A nanobody against a DUF2190 family protein

The site on this DUF2190 family protein posed a problem of mixed chemistry. Leucine, valine and proline lay among acids, lysines and small polar residues, spread over strands and loops. A binder had to cover the nonpolar groups without stranding the polar ones that it shielded from water.

Target sequence: MPERRITVAKNYVEDGKTIEIVATTSLKSGDLVQVGDMFAVAVTDIAAGSAGTGIAEGVFSIPKLTTEDIAVGKKVYLKDNVVQTDATGSLPYVGVVWAPAANGDETVPVKING

Starting nanobody: QVQLVESGGGLVQVGGSLRLSCVVSGSGDITGIMGWYRQAPGKRREMVADITPDGRTHYAGSVKGRFTISRDNAKKTSYLQMNNVKPEDTGVYYCRLLALGIYWGQGTQVTVSS

The predicted pose of the binder on its target:
Amino acid sequence: MPERRITVAKNYVEDGKTIEIVATTSLKSGDLVQVGDMFAVAVTDIAAGSAGTGIAEGVFSIPKLTTEDIAVGKKVYLKDNVVQTDATGSLPYVGVVWAPAANGDETVPVKING
Amino acid sequence: QVQLVESGGGLVQVGGSLRLSCVVSGSGDITGIMGWYRQAPGKRREMVADITPDGRTHYAGSVKGRFTISRDNAKKTSYLQMNNVKPEDTGVYYCRLLALGIYWGQGTQVTVSS
Repeated sequence: MPERRITVAKNYVEDGKTIEIVATTSLKSGDLVQVGDMFAVAVTDIAAGSAGTGIAEGVFSIPKLTTEDIAVGKKVYLKDNVVQTDATGSLPYVGVVWAPAANGDETVPVKING
Repeated sequence: QVQLVESGGGLVQVGGSLRLSCVVSGSGDITGIMGWYRQAPGKRREMVADITPDGRTHYAGSVKGRFTISRDNAKKTSYLQMNNVKPEDTGVYYCRLLALGIYWGQGTQVTVSS
């Protein structure tokens, strides 16, 4: 067999791109899910009480506070199931804005966990 | 499993009033920004109004002063009171929930006649 080139450390486990999530309420594909101090995006619809796969990296179109203008690179936090830039109240950190969003936009591109 | 059901659409005379309702049902106690959108024939779907869980409202300029959005969090319901309706208000009105993801109703027809 051709010798494999070793490009990873001996304590390597996986690329860290996906994580198991357990739905406490029914989830649709594309829904943002909190996993401890981080977030994932549901790959498929997941019934309440069931486990599924969440994507733990990348840029996703995330629901935002509709009246907010948000510049690229701003940190966003979860409140009332949408993201906003105001972190007041120790809100969960979601990620950084990847492209600007205007007042009236429903979503903003966010690099999750970034 | 999250479902949004609109009601209250129909025929209304110019200058008249109509009240739309939208009930969120299914999966648990999901909450978020509730809104109303409309689509006239040959046009893109446009925002009409939205309201946050704590009652902050935002209106399209074309309906400001004539339409009022409200919500009852206990009933998981939003309302759109349409007053002094105009021919340009004709279209299909969609309820939307913005909460971790985006959920839409099937729409209800509003027709403004002279």

Residues are numbered sequentially along each chain, not by an antibody convention. All structures and binding effects described here were computed, not measured. Each candidate was made from the baseline, the best design up to that point, and compared with it.

1. Predicted affinity for the L100F variant went up. In CDR3, leucine and phenylalanine alike rested against target L32, L78 and N81 and made backbone hydrogen bonds to L32 and N81. Since these partners were unchanged, the broader ring may simply have filled the space better. This candidate became the baseline.

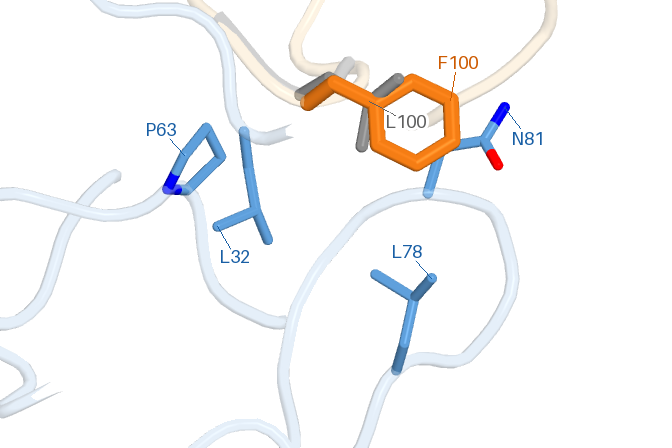
L100F is shown beside target L32, P63, L78 and N81, with the old side chain gray, the new one orange and target residues blue. Dashes in these pictures mark polar contacts in a single prediction; the discussion ignores those that don't recur across predictions.

2. Introducing G101T brought a large decline in predicted binding. This CDR3 glycine had grazed target D31 and P63, whereas threonine only brushed target S29, and neighboring binder F100 lost its backbone bond to target L32. A branched residue probably disturbed the fit of the loop. Glycine stayed.

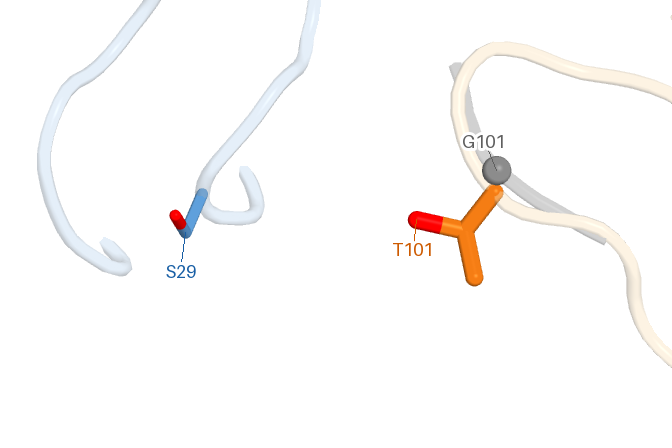
G101T is shown near target S29, with the old binder laid onto the new pose.

3. In terms of modelled binding, T52L with H58T made the nanobody superior to the baseline. In CDR2, leucine settled against target L65, which threonine had scarcely reached, while position 58 largely gave up its contact with target T67. The new nonpolar pairing was a plausible cause, although neither replacement was tested alone. Both were carried forward.

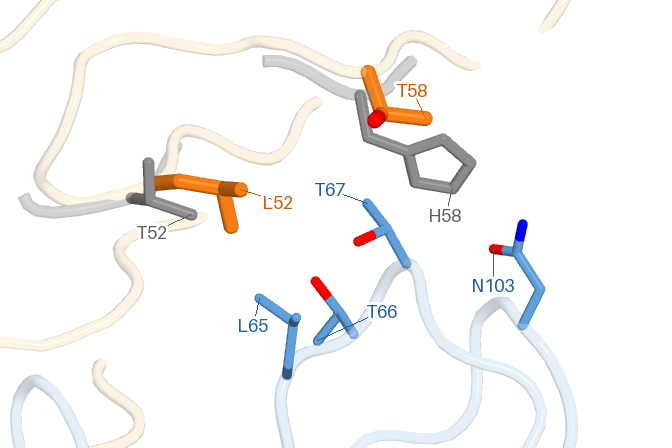
T52L and H58T are shown with target L65, T66 and T67.

4. When I30T and P53V were made, predicted recognition improved. Position 30 in CDR1 went from skimming target N81 to having no steady contact, and valine in CDR2 lay against target D80 as proline had. Binder D29 gained a hydrogen bond to target N81, and binder L52 reached target T67, suggesting a useful adjustment of both loops. The pair entered the baseline.

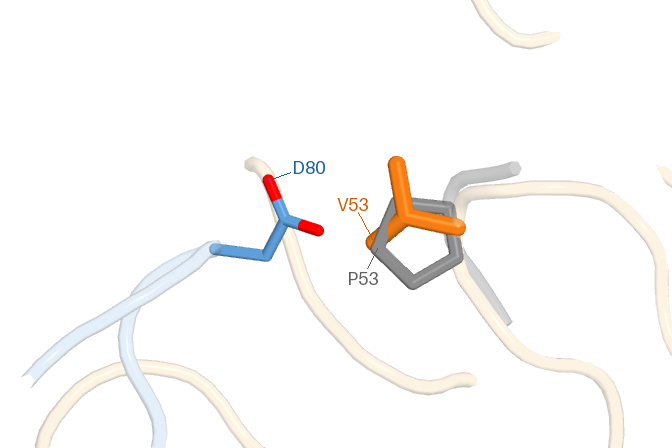
P53V is shown beside target D80.

5. With L52T and I102W installed, the nanobody was predicted to be a far inferior binder. Threonine surrendered the packing against target L65 and T67. In CDR3, tryptophan still met target T107 but lacked isoleucine's backbone bond to target K28, and binder F100 lost its backbone bond to target N81. A new salt bridge from binder D54 to target K79 evidently did not compensate. Both replacements were dropped.

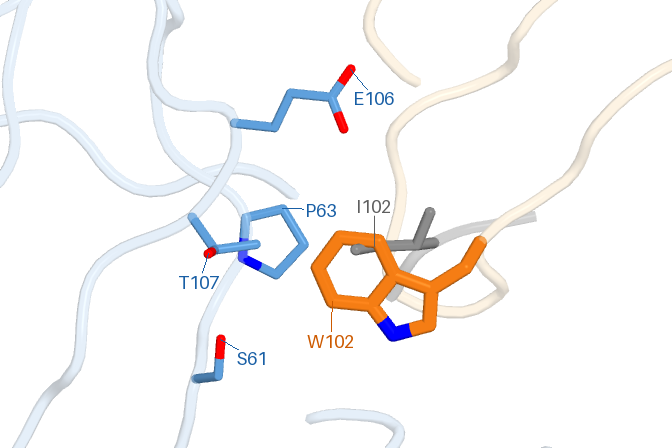
I102W is shown with target S61, P63, E106 and T107.

6. Following F100W and G101V, the complex showed severely impaired predicted binding. No reliable pose emerged to compare with the backbone bonds from binder F100 to target L32 and N81. The larger ring may have crowded the site, but branching at 101 had already been costly by itself. The baseline stood.

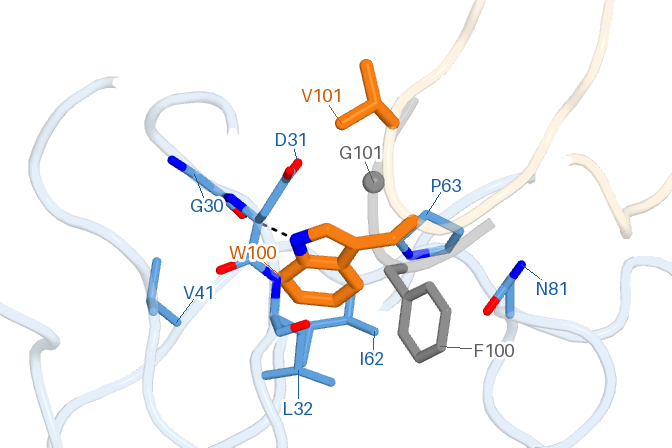
F100W and G101V are shown with target D31, L32, P63 and N81.

7. Predicted affinity for the T31A variant stayed about the same. This CDR1 residue hydrogen-bonded to target N81 through its backbone, which alanine did equally, so the threonine side chain appeared dispensable. The replacement was not kept.

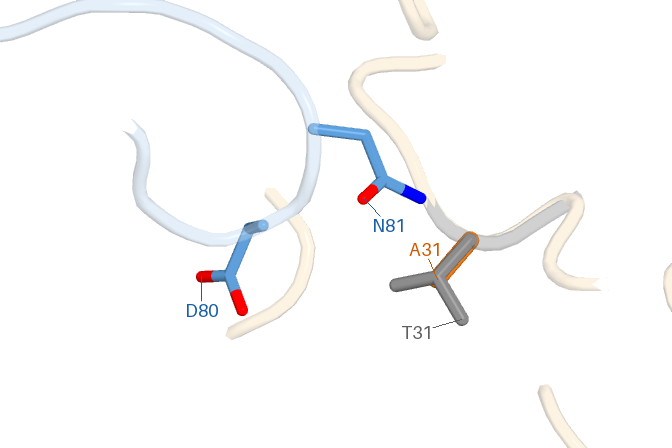
T31A is shown beside target D80 and N81.

8. Introducing Y103D gave no real shift in computed binding. The CDR3 tyrosine had leaned on target K28 and hydrogen-bonded to target D31, whereas aspartate formed a salt bridge with K28. One interaction apparently substituted for the others, and tyrosine remained.

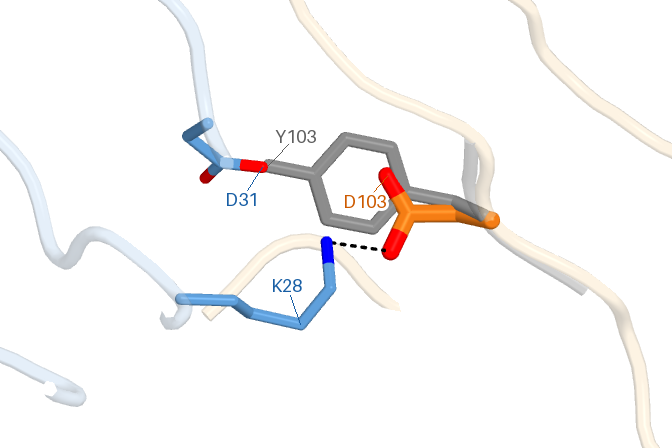
Y103D is shown with target K28 and D31.

9. For binding the target, I33L with L52F was predicted to be far inferior to the baseline. Binder I33 in CDR1 had covered target L65, T66 and V82, and binder L52 had shared L65. The candidate could not be placed with confidence. Altered branching or added bulk might have spoiled this shared patch, and neither replacement was retained.

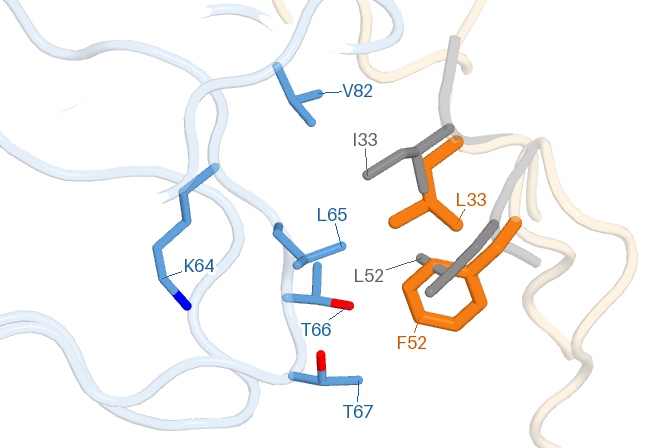
I33L and L52F are shown with target L65, T66, T67 and V82.

10. When D29W and V53K were made, predicted recognition deteriorated sharply. Binder D29 had hydrogen-bonded to target N81, and binder V53 had touched target D80. Lysine might have seemed a natural partner for that acid, but no dependable pose was found, leaving the cause unresolved. The baseline was unchanged.

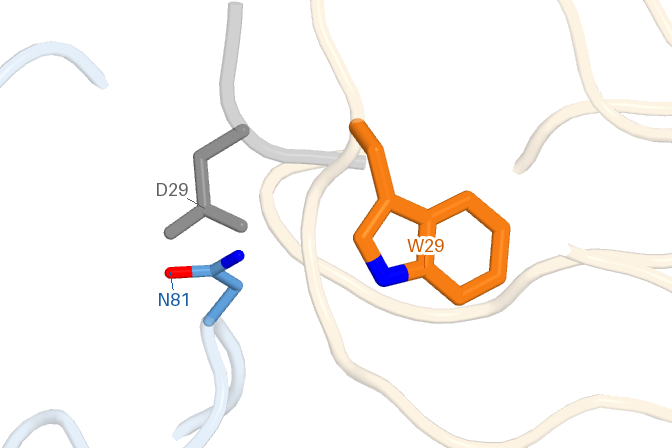
D29W is shown near target N81, with the variant laid onto the earlier design's pose.

11. With S27N and I33F installed, the modelled nanobody proved a much poorer binder. Position 27 in CDR1 was marginal to the interface before and after. Phenylalanine kept target L65 and V82 but lost T66, while binder D50 and L52 lost their packing on target T66 and T67, respectively. The ring was the likelier culprit, though it was not tested alone, and both replacements were discarded.

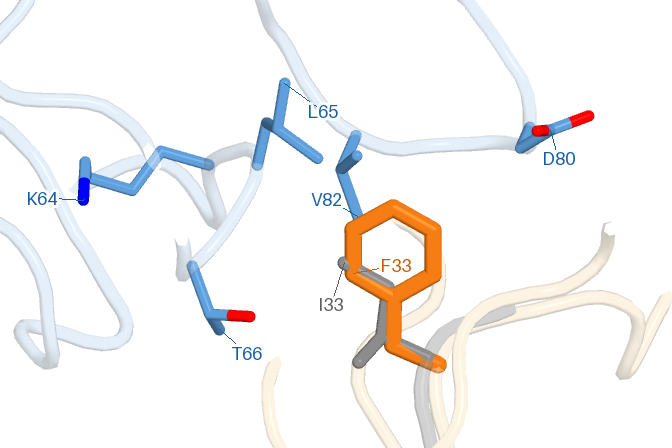
I33F is shown with target L65, T66 and V82.

12. Following G28A and D29L in CDR1, the complex showed essentially unchanged predicted binding. Alanine lost glycine's faint contact with target T25, and leucine merely grazed target N81 where aspartate had made a hydrogen bond. That bond therefore seemed to be optional. Neither replacement was adopted.

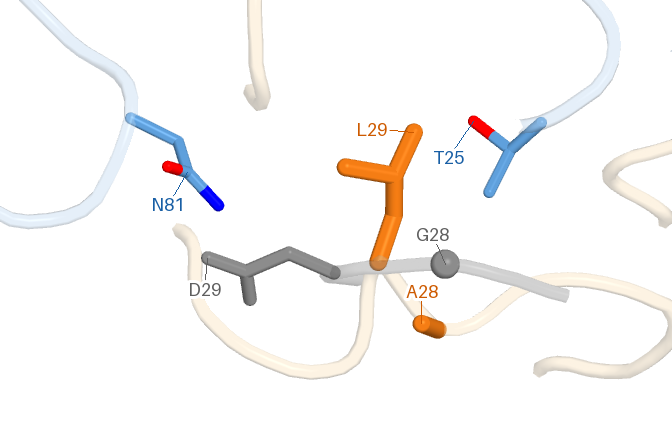
G28A and D29L are shown with target T25 and N81.

13. Predicted affinity for the L98Y and Y103K variant fell steeply. In CDR3, L98 had fitted against target P63 and E106, and Y103 against target K28. With no trustworthy pose, the explanation was conjectural: tyrosine might have been too large at 98, or lysine at 103 might have been repelled by K28. The candidate was set aside.

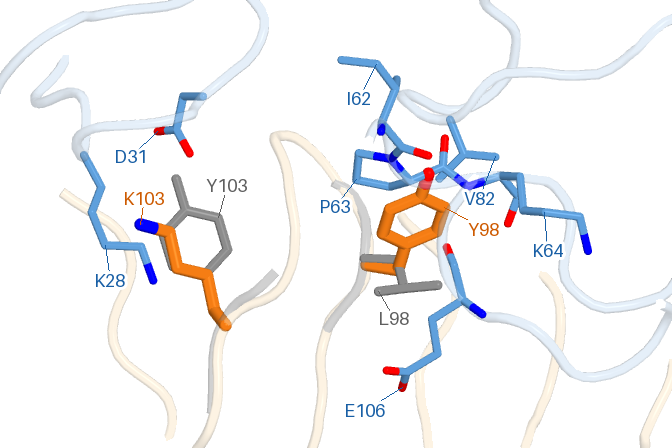
L98Y and Y103K are shown with target K28, D31, P63 and E106, with the variant laid onto the earlier design's pose.

14. Introducing T31G produced no appreciable shift in expected binding. The backbone bond to target N81 survived without any side chain, although binder L52 lost touch with target T67 and binder L98 with target P63. Threonine was retained.

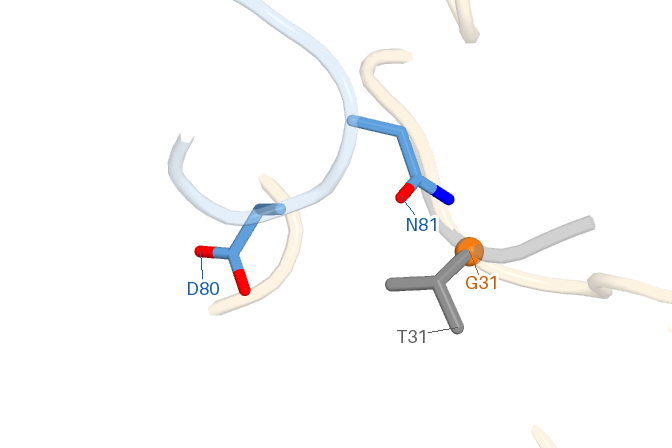
T31G is shown beside target D80 and N81.

15. In predicted binding, Y103H left the nanobody on par with the baseline. Histidine hydrogen-bonded to target K28, in place of tyrosine's packing there and its bond to target D31. The position seemed to accept several ways of engaging this lysine, and the baseline held.

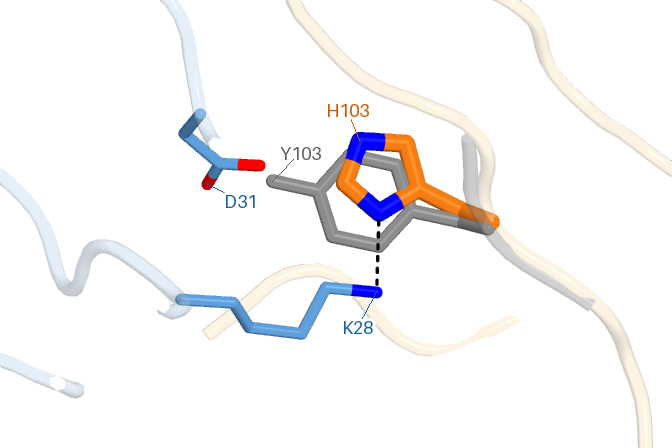
Y103H is shown with target K28 and D31.

16. When T31A and G101S were made, predicted recognition deteriorated. Alanine preserved the backbone bond to target N81, and serine gained a hydrogen bond to target D31, but binder D50, L52 and L98 lost packing on target T66, T67 and P63, respectively. Because T31A alone had been neutral, serine was the probable cause. The pair was not kept.

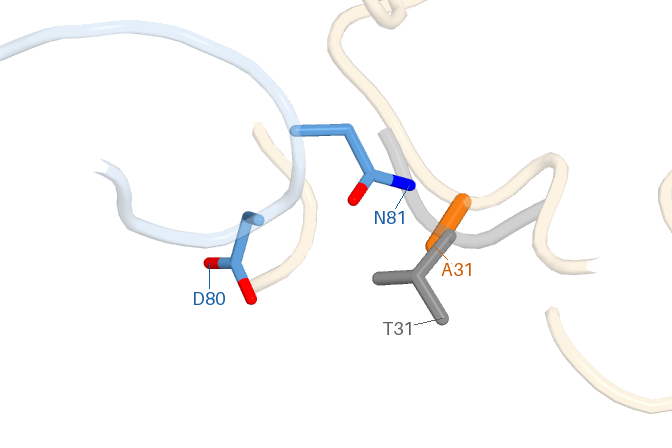
T31A is shown near target D80 and N81.

The best design overall was the fourth candidate, carrying I30T, T52L, P53V, H58T and L100F. It was predicted to bind far better than the starting nanobody, with a confidently modelled interface.

Final sequence: QVQLVESGGGLVQVGGSLRLSCVVSGSGDTTGIMGWYRQAPGKRREMVADILVDGRTTYAGSVKGRFTISRDNAKKTSYLQMNNVKPEDTGVYYCRLLAFGIYWGQGTQVTVSS

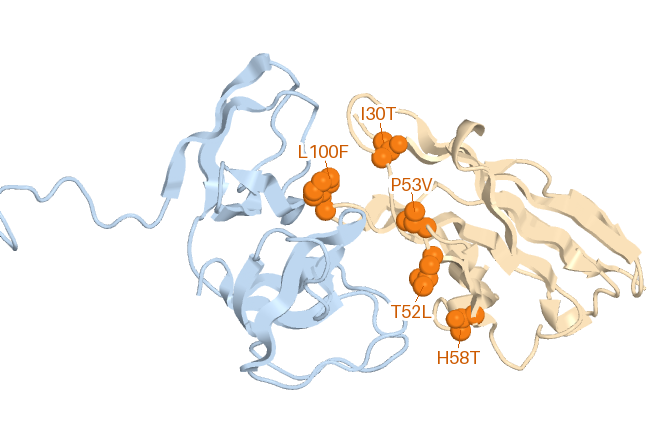
The final complex is shown with the target pale blue, the binder pale orange and the side chains that differ from the start as orange spheres.

For this target, the predictions favored close-fitting nonpolar side chains supported by backbone hydrogen bonds. In CDR3, that meant phenylalanine at 100 against target L32 and N81, glycine at 101, and L98 and I102 beside target P63 and T107. In the other loops, it meant I33 and L52 around target L65, with V53 against target D80. Binder Y37 and R96 bonded to target E106, and binder D50 to target T66, although these positions were never varied. Binder positions 28, 29, 31 and 103 allowed some latitude, and new polar bonds did not by themselves assure a gain. The predictions argued most directly against adding a side chain at 101. They also discouraged larger aromatic residues at 33, 52, 98, 100 and 102, though each was tried only alongside another replacement.